# Tuning a minibinder against Imm1, substitution by substitution

The target was the immunity protein Imm1 from *Kribbella*.

Target sequence: MNDFLTAYYDDDVGQQRIGSQAELDELLDRVASLPRPTWVELVSADELATMNVGLGAAFSSLTLYDDVNGSAKYRSAGTLDEPQEATFDYGGVPTTMGKGSAITVKEARAAASEFFATGRCPELVAWELAVD

Starting binder sequence: QEFDPRKSRVRLVEIRGELVIKVTLFLNGPGQLIFRPTSIEVRDGIVVADINGRRLEFRLVGENRLKPVDYSAFAEVVVAELRSR

Folding the sequences together gives this model.
């Protein structure tokens, strides 16, 4: 069980505590509406897991850092038929998504909801171990 | 993609009762490293941390955000950690 997420997407806004599904949906809608595609960082209450969600483009990408049993970095295993590549900003820093990681926005938001509920790697998305 | 220390976010956080330095970085997507200093001292808005045999200094800004005093030294510590993985 996870009681809240801490969210980061803009240094000027700072960190925000997300205590409900409704607050999560509102945050994700807000980030998706920013002028440029943007990474939002979601951190579990115990700080042992971090999921990043690319929002504001026609598709999304996820990374997950899981520190429960040692350090491991995962990325979403892409589900789209054609290769997709996008750059998502974080605090004015453009960062290209991992190659082959593109998923639908619907899949990404469902993953964020599962992460909010569990504080652990969402099972509804296929994951690959990230290198580099 | 090379690590750019100016394109990272550094935070002083408490995990399980210990102060650690958490680095958000952007290599092949967003990522993170958690450093557990062998010693850490917080005084007058400066954080001094011994990490992997290196002494790093950070300015504490806002609630828990850290800015390296010496970005080159910070970058060397991060790169060494990435290579060790």
């Amino acid at each position: 069980m996870n009681d809240f997420l801490t969210a980061y997407y803009d240094d000027d806004v700072g960190q925000q505590r997300i205590g409900s599904q409704a607050e999560l949906d509102e945050l994700l809608d807000r980030v998706a509406s920013l002028p440029r595609p943007t990474w939002v960082e979601l951190v579990s209450a115990d700080e042992l897991a971090t999921m990043n969600v690319g929002l504001g483009a026609a598709f999304s990408s996820l990374t997950l850092y899981d520190d429960v049993n040692g350090s491991a970095k995962y990325r979403s295993a892409g589900t789209l038929d054609e290769p997709q590549e996008a750059t998502f900003d974080y605090g004015g820093v453009p960062t290209t998504m991992g190659k082959g990681s593109a998923i639908t926005v619907k899949e990404a938001r469902a993953a964020a909801s599962e992460f909010f509920a569990t504080g652990r790697c969402p099972e509804l998305v296929a994951w690959e171990l990230a290198v580099d | 993609q090379e690590f750019d220390p100016r394109k990272s976010r550094v935070r002083l956080v408490e995990i399980r009762g210990e102060l650690v330095i958490k680095v958000t970085l952007f290599l092949n997507g967003p990522g993170q490293l958690i450093f557990r200093p062998t010693s850490i001292e917080v005084r007058d808005g400066i954080v001094v941390a011994d990490i992997n045999g290196r002494r790093l200094e950070f300015r504490l800004v806002g609630e828990n955000r850290l800015k390296p005093v010496d970005y080159s030294a910070f970058a060397e510590v991060v790169v060494a950690e990435l290579r060790s993985r």

All structures and outcomes here were computed, so each verdict rests on a predicted interface rather than a measurement.

## 1. R16V

The binder's Arg16, a loop residue lying against target Leu48, was changed to valine. The predicted effect on binding, relative to the starting design, was a sharp reduction. The variant could not be placed reliably on the target, so its contacts were unknown. A short, branched valine may have lacked the reach of arginine. The starting design remained the current lead.

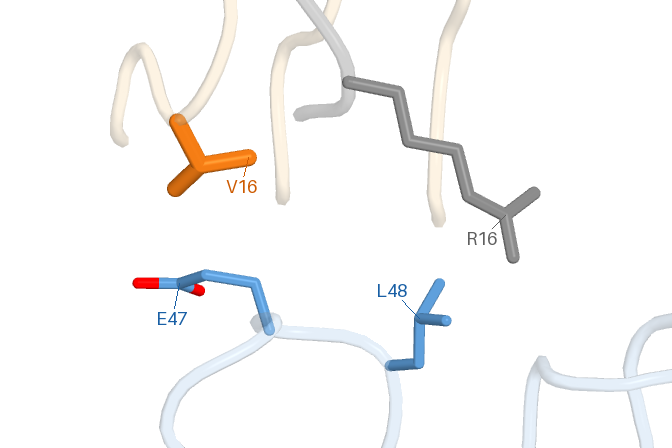
R16V near target Glu47 and Leu48, with the variant overlaid on the earlier pose, the old side chain gray, the new one orange and target residues blue. Only one of the repeated predictions is pictured each time, with dashes for its possible hydrogen bonds; the description keeps to bonds found in a majority of the models.

## 2. R85K

Arg85, the binder's last residue, had no lasting contact with the target and was replaced by lysine. With R85K in place, the current lead was roughly matched as a predicted binder. Lysine also stayed free of the target, so exchanging one positive side chain for another probably mattered little. The substitution was not kept.

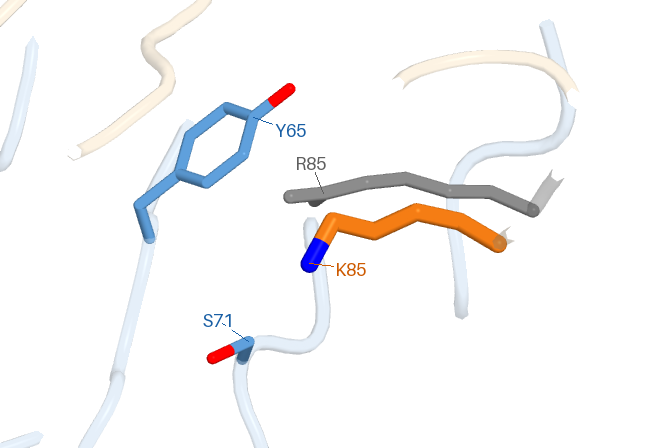
R85K, shown with target Tyr65 and Ser71.

## 3. T24K

Thr24, in the binder's second strand, only grazed target Glu41. Upon its substitution by lysine, the complex was predicted to form about as readily as before.

Lys24 lay against target Glu41 and Tyr90 and formed a salt bridge with the glutamate. Meanwhile, binder Arg9 lost its own bridge to Glu41 and its hydrogen bond to Tyr90, pairing with target Asp11 instead. The added charge seemed to redistribute interactions without a net gain, and Thr24 stayed.

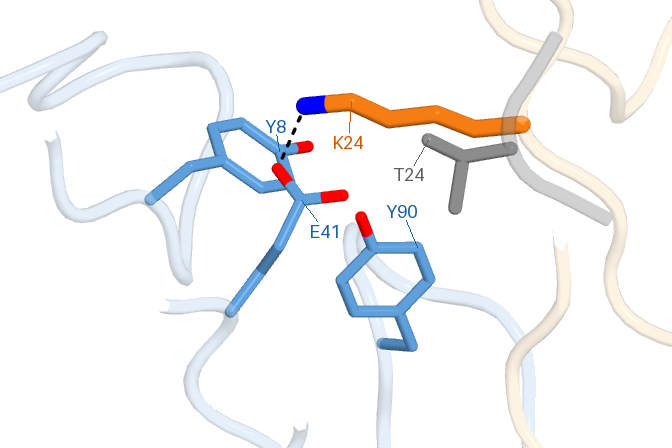
T24K, shown with target Tyr8, Glu41 and Tyr90.

## 4. R11T

Arg11, in the binder's first strand, formed a salt bridge with target Glu47 and was changed to threonine. This did essentially nothing to predicted binding.

Thr11 made no persistent contact. Binder Lys22 switched from target Glu47 to Glu41, and binder Arg36 let go of target Asp67, while the backbone of binder Asn28 and Pro30 gained hydrogen bonds to target Lys73. These gains may have offset the losses. The current lead was unchanged.

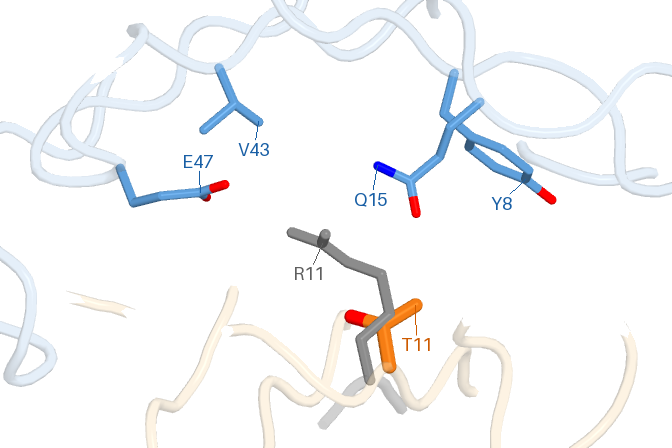
R11T, shown with target Tyr8, Gln15, Val43 and Glu47.

## 5. R65I

Isoleucine replaced Arg65, which reached from the binder's seventh strand to pair with target Asp11. The variant was expected to bind about as well as the current lead. The salt bridge disappeared and Ile65 found no steady partner, suggesting that this charge pair contributed little, as often happens where water competes for both charges. R65I was not carried forward.

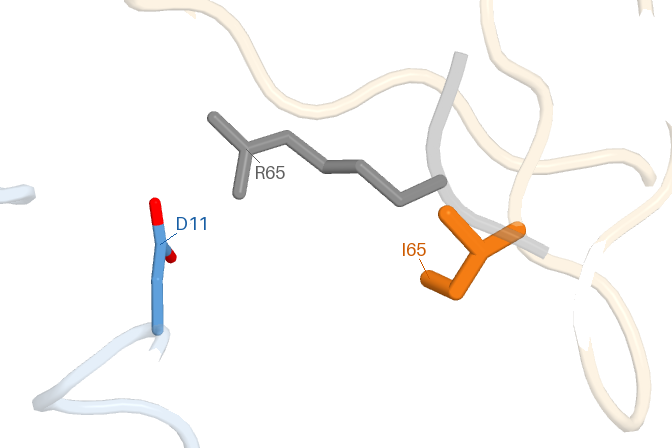
R65I, shown with target Asp11.

## 6. L27A

Leu27, in the binder loop after the second strand, brushed target Lys73 and Asp132. Upon its shortening to alanine, the complex was predicted to form far more readily.

Ala27 itself only skimmed target Val93, but contacts changed elsewhere. Binder Ile15 settled against target Leu48, and binder Arg16 and Lys22 hydrogen-bonded to the target backbone at Val68 and Glu47, respectively. Binder Arg9 lost its hydrogen bond to target Tyr90, and binder Arg36 its bridge to target Asp67. Removing a bulky, poorly engaged side chain may have let the whole binder seat better. This variant became the current lead.

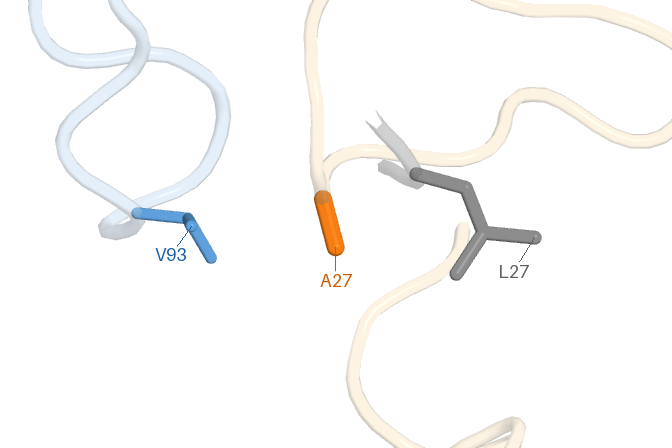
L27A near target Val93, with the earlier binder overlaid on the new pose.

## 7. R9V

Arg9, in the binder's first strand, rested on target Tyr8 and formed a salt bridge with target Glu41. Substituting valine greatly reduced predicted binding relative to the current lead.

The binder shifted, bringing Val9 against target Tyr90 and Gly91. Binder Lys22 picked up Glu41, among other new contacts, but binder Arg11 and Val13 lost their hold on target Glu47, and binder Ile15 left target Leu48. The long arginine probably helped position the binder as well as supplying a charge, and it was retained.

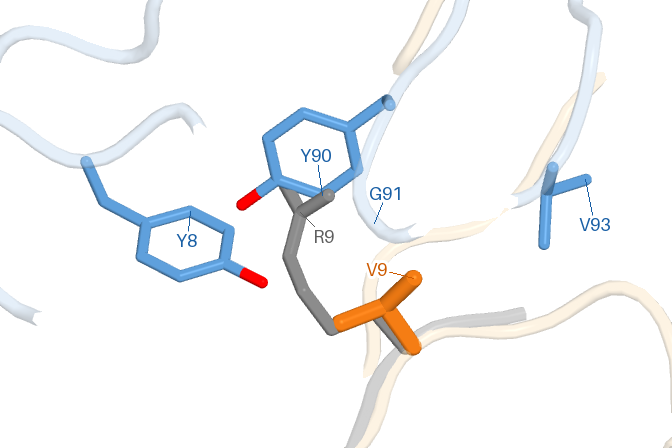
R9V near target Tyr8, Tyr90, Gly91 and Val93, with the earlier binder overlaid on the new pose.

## 8. F26L

The binder's loop residue Phe26, nestled against target Tyr90, Gly91 and Val93, was changed to leucine. The current lead was predicted to be the better binder by a wide margin.

Leu26 still met Tyr90 and Val93 and added a backbone hydrogen bond to target Thr95, but it lost Gly91. Binder Glu63 also lost its hydrogen bond to target Gln15. A flat ring apparently suited this surface better than a branched hydrophobic group, and the substitution was dropped.

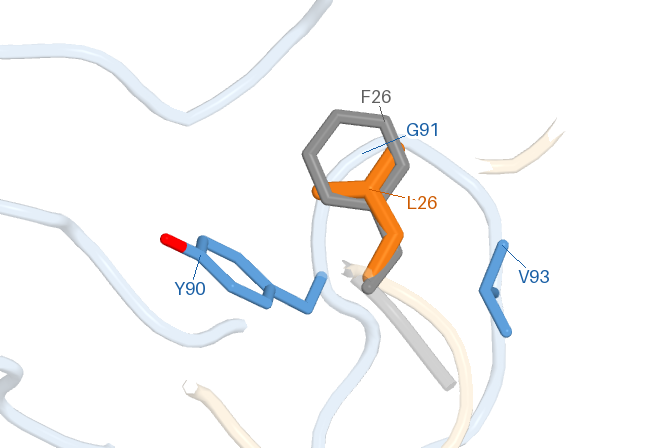
F26L, shown with target Tyr90, Gly91 and Val93.

## 9. F26N

The same binder ring, in contact with target Tyr90, Gly91 and Val93, was next replaced by asparagine. Upon F26N, the modelled complex formed less readily.

Asn26 left that patch to touch and hydrogen-bond with target Thr95. Its loop gained hydrogen bonds to target Lys73 and Val131, while binder Arg11, Ile15 and Arg16 lost contacts with target Glu47, Leu48 and Val68, respectively. The new bonds may have made up for part of the missing ring, since the setback was smaller than with leucine. Phe26 stayed.

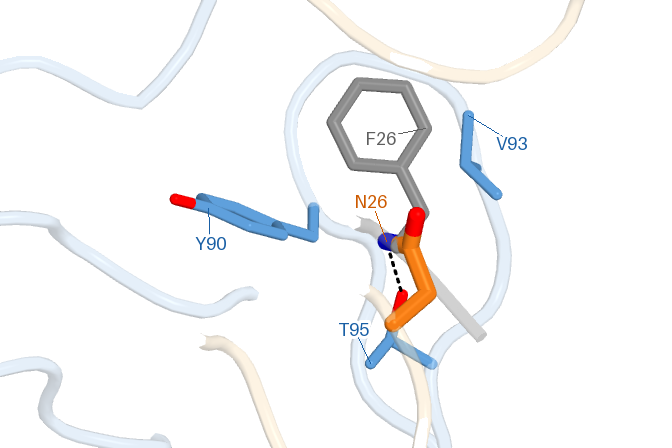
F26N near target Tyr90, Val93 and Thr95, with the earlier binder overlaid on the new pose.

## 10. F26Y and G29T

Two binder loop residues changed together. Phe26, on target Tyr90, Gly91 and Val93, became tyrosine, and Gly29, in faint contact with target Tyr90 and Thr95, became threonine. Their joint effect was to improve predicted binding.

Tyr26 kept a ring against Tyr90 and Val93. Thr29 hydrogen-bonded to target Lys73 and Asp132 and leaned on target Met97, while binder Pro30 gained contact with Thr95. Extending the loop's contacts while preserving the ring plausibly helped, though neither substitution could be credited alone. Both joined L27A in the current lead.

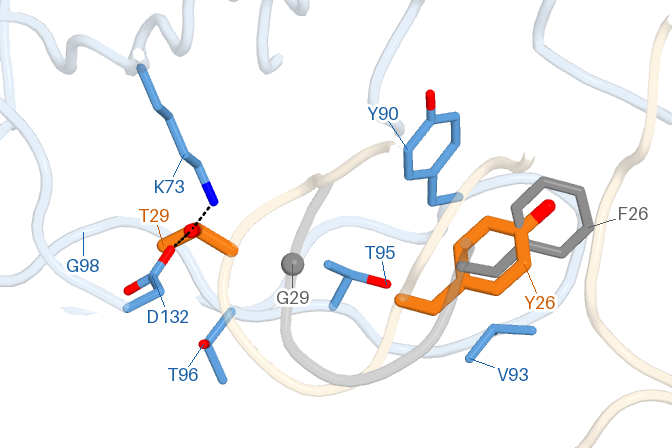
F26Y and G29T, shown with target Lys73, Tyr90, Val93, Thr95 and Asp132.

## 11. T29P

Binder Thr29, with its hydrogen bonds to target Lys73 and Asp132 and its contact with target Met97, was changed to proline. With this substitution, the current lead was outperformed in predicted binding.

Pro29 gave up those interactions and simply rested against Asp132. Binder Arg11 traded a hydrogen bond to target Gln15 for packing and hydrogen bonding with target Tyr8, and binder Arg9 also released Gln15. Binder Tyr26 left target Val93 and hydrogen-bonded to target Asp11. Proline restricts the backbone, so next to Pro30 it may have held the binder loop in a favorable shape. The variant became the current lead.

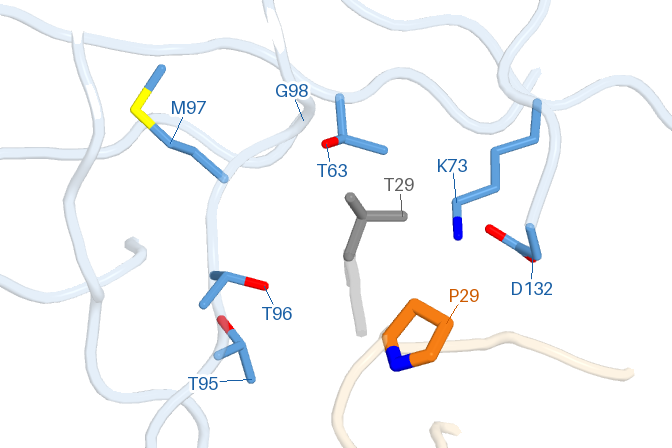
T29P, shown with target Lys73, Thr95, Thr96, Met97 and Asp132.

## 12. E63Q

Glu63, in a binder loop, hydrogen-bonded to target Gln15. Upon its change to glutamine, the complex was computed to form about as readily. Gln63 kept the hydrogen bond, which suggested that the neutral partner had no need of a negative charge. The substitution was not adopted.

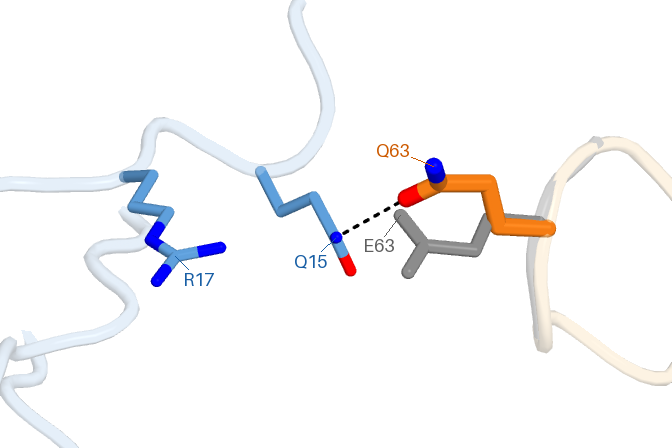
E63Q, shown with target Gln15 and Arg17.

## 13. K22R

Lys22, in the binder's second strand, held target Glu47 through a salt bridge and a hydrogen bond to its backbone. Replacing it with arginine reduced predicted binding.

Arg22 preserved both interactions and added a bridge to target Asp67, and new hydrogen bonds appeared elsewhere. However, binder Lys7 came away from target Val93, and binder Arg11 from target Tyr8. Accommodating the larger charged group may have cost more across the interface than it gained locally. Lys22 was retained.

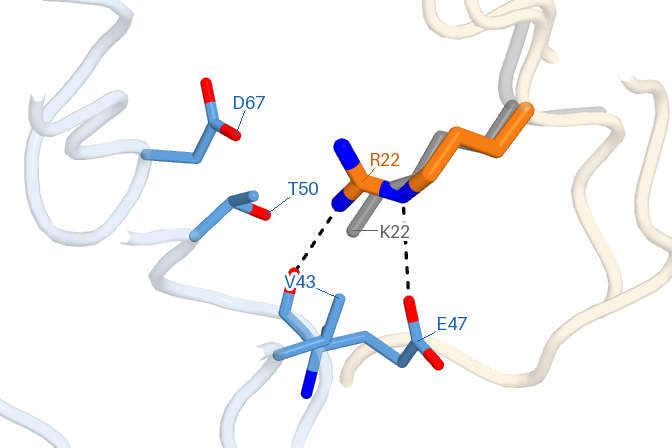
K22R, shown with target Val43, Glu47, Thr50 and Asp67.

## 14. R16Q and G31L

The binder's loop residue Arg16, which lay on target Leu48 and hydrogen-bonded to the backbone of target Val68, became glutamine. Gly31, in the binder's third strand and just touching target Tyr65, became leucine. The current lead remained by far the better predicted binder.

Gln16 kept Leu48 but lost the bond to Val68, and Leu31 made only glancing contact with target Tyr65 and Asp132. Binder Lys7 and Arg11 again lost target Val93 and Tyr8. Losing the arginine could explain this, consistent with R16V, but so could added bulk at position 31. Neither substitution was kept.

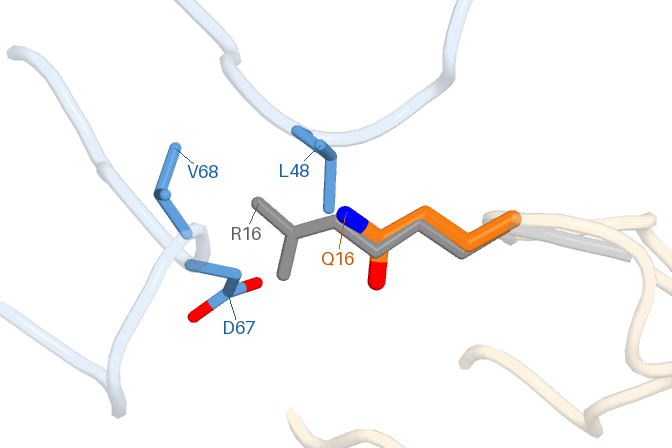
R16Q, shown with target Leu48, Asp67 and Val68.

## 15. R9A and E14L

In the binder's first strand, alanine replaced Arg9, the partner of target Tyr8 and Glu41, and leucine replaced Glu14, which grazed target Asp46 and Glu47. Upon these changes, the complex was predicted to form much less readily.

No dependable arrangement emerged, so contacts could not explain the result. The loss of Arg9 was a likely cause given R9V, although E14L was never tested alone. Both were discarded.

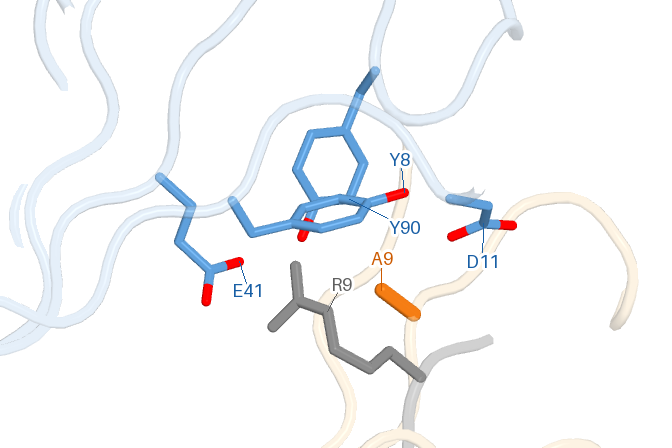
R9A, shown with target Tyr8, Asp11, Glu41 and Tyr90.

## 16. Y26K and N28D

Binder Tyr26, which hydrogen-bonded to target Asp11 and lay against it, Tyr90 and Gly91, became lysine. In the same loop, Asn28, which touched target Thr95 and hydrogen-bonded to target Thr96, became aspartate. The pair's effect was to reduce predicted binding.

Lys26 formed a salt bridge with Asp11, hydrogen-bonded to target Tyr8 and contacted target Tyr90 and Val93. Asp28 preserved the asparagine's contacts. Loss of the ring would fit the other results at position 26, but a penalty from the new negative charge could not be excluded. The current lead stood.

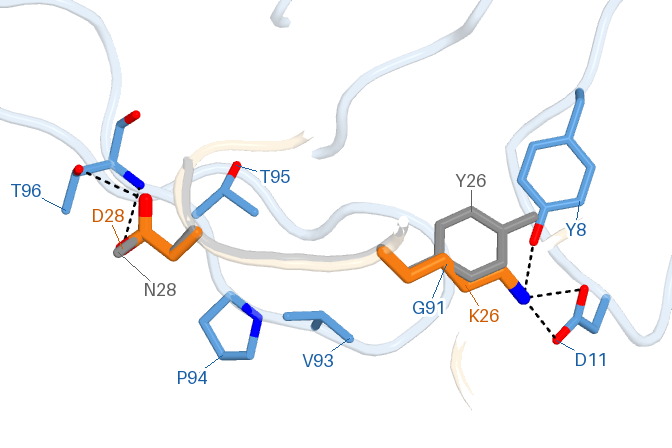
Y26K and N28D, shown with target Tyr8, Asp11, Gly91, Val93, Thr95 and Thr96.

## What the predictions favor for Imm1

The best design came from trial 11 and carried F26Y, L27A and G29P. It was predicted to bind far better than the starting design, with a confidently modelled interface.

Final binder sequence: QEFDPRKSRVRLVEIRGELVIKVTLYANPPGQLIFRPTSIEVRDGIVVADINGRRLEFRLVGENRLKPVDYSAFAEVVVAELRSR

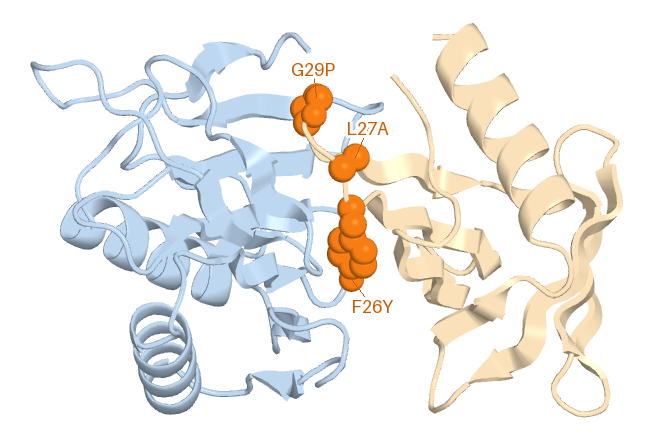
The whole final complex, with the target pale blue, the binder pale orange and the side chains that differ from the start as orange spheres.

The predictions favored well-placed positive side chains facing the target's acidic residues. Binder Arg9 spanned target Tyr8 and Glu41, and binder Lys22 held target Glu47, where lysine did better than arginine. Arginine was also favored at binder position 16, reaching target Leu48 and the Val68 backbone.

Beside target Tyr90, the preferred binder loop had an aromatic ring at position 26, a small residue at 27 and proline at 29. Binder Asn28, Pro30 and Gln32 supplied further hydrogen bonds, although their individual contributions were not isolated.

The predictions argued against shortening binder Arg9 or Arg16, removing the ring at position 26, or keeping a bulky leucine at 27. The substitutions tried at binder positions 11, 24, 63, 65 and 85 made little difference in the designs where they were tested. An extra salt bridge alone was a poor guide to predicted binding, which seemed to depend more on how the whole binder sat against Imm1.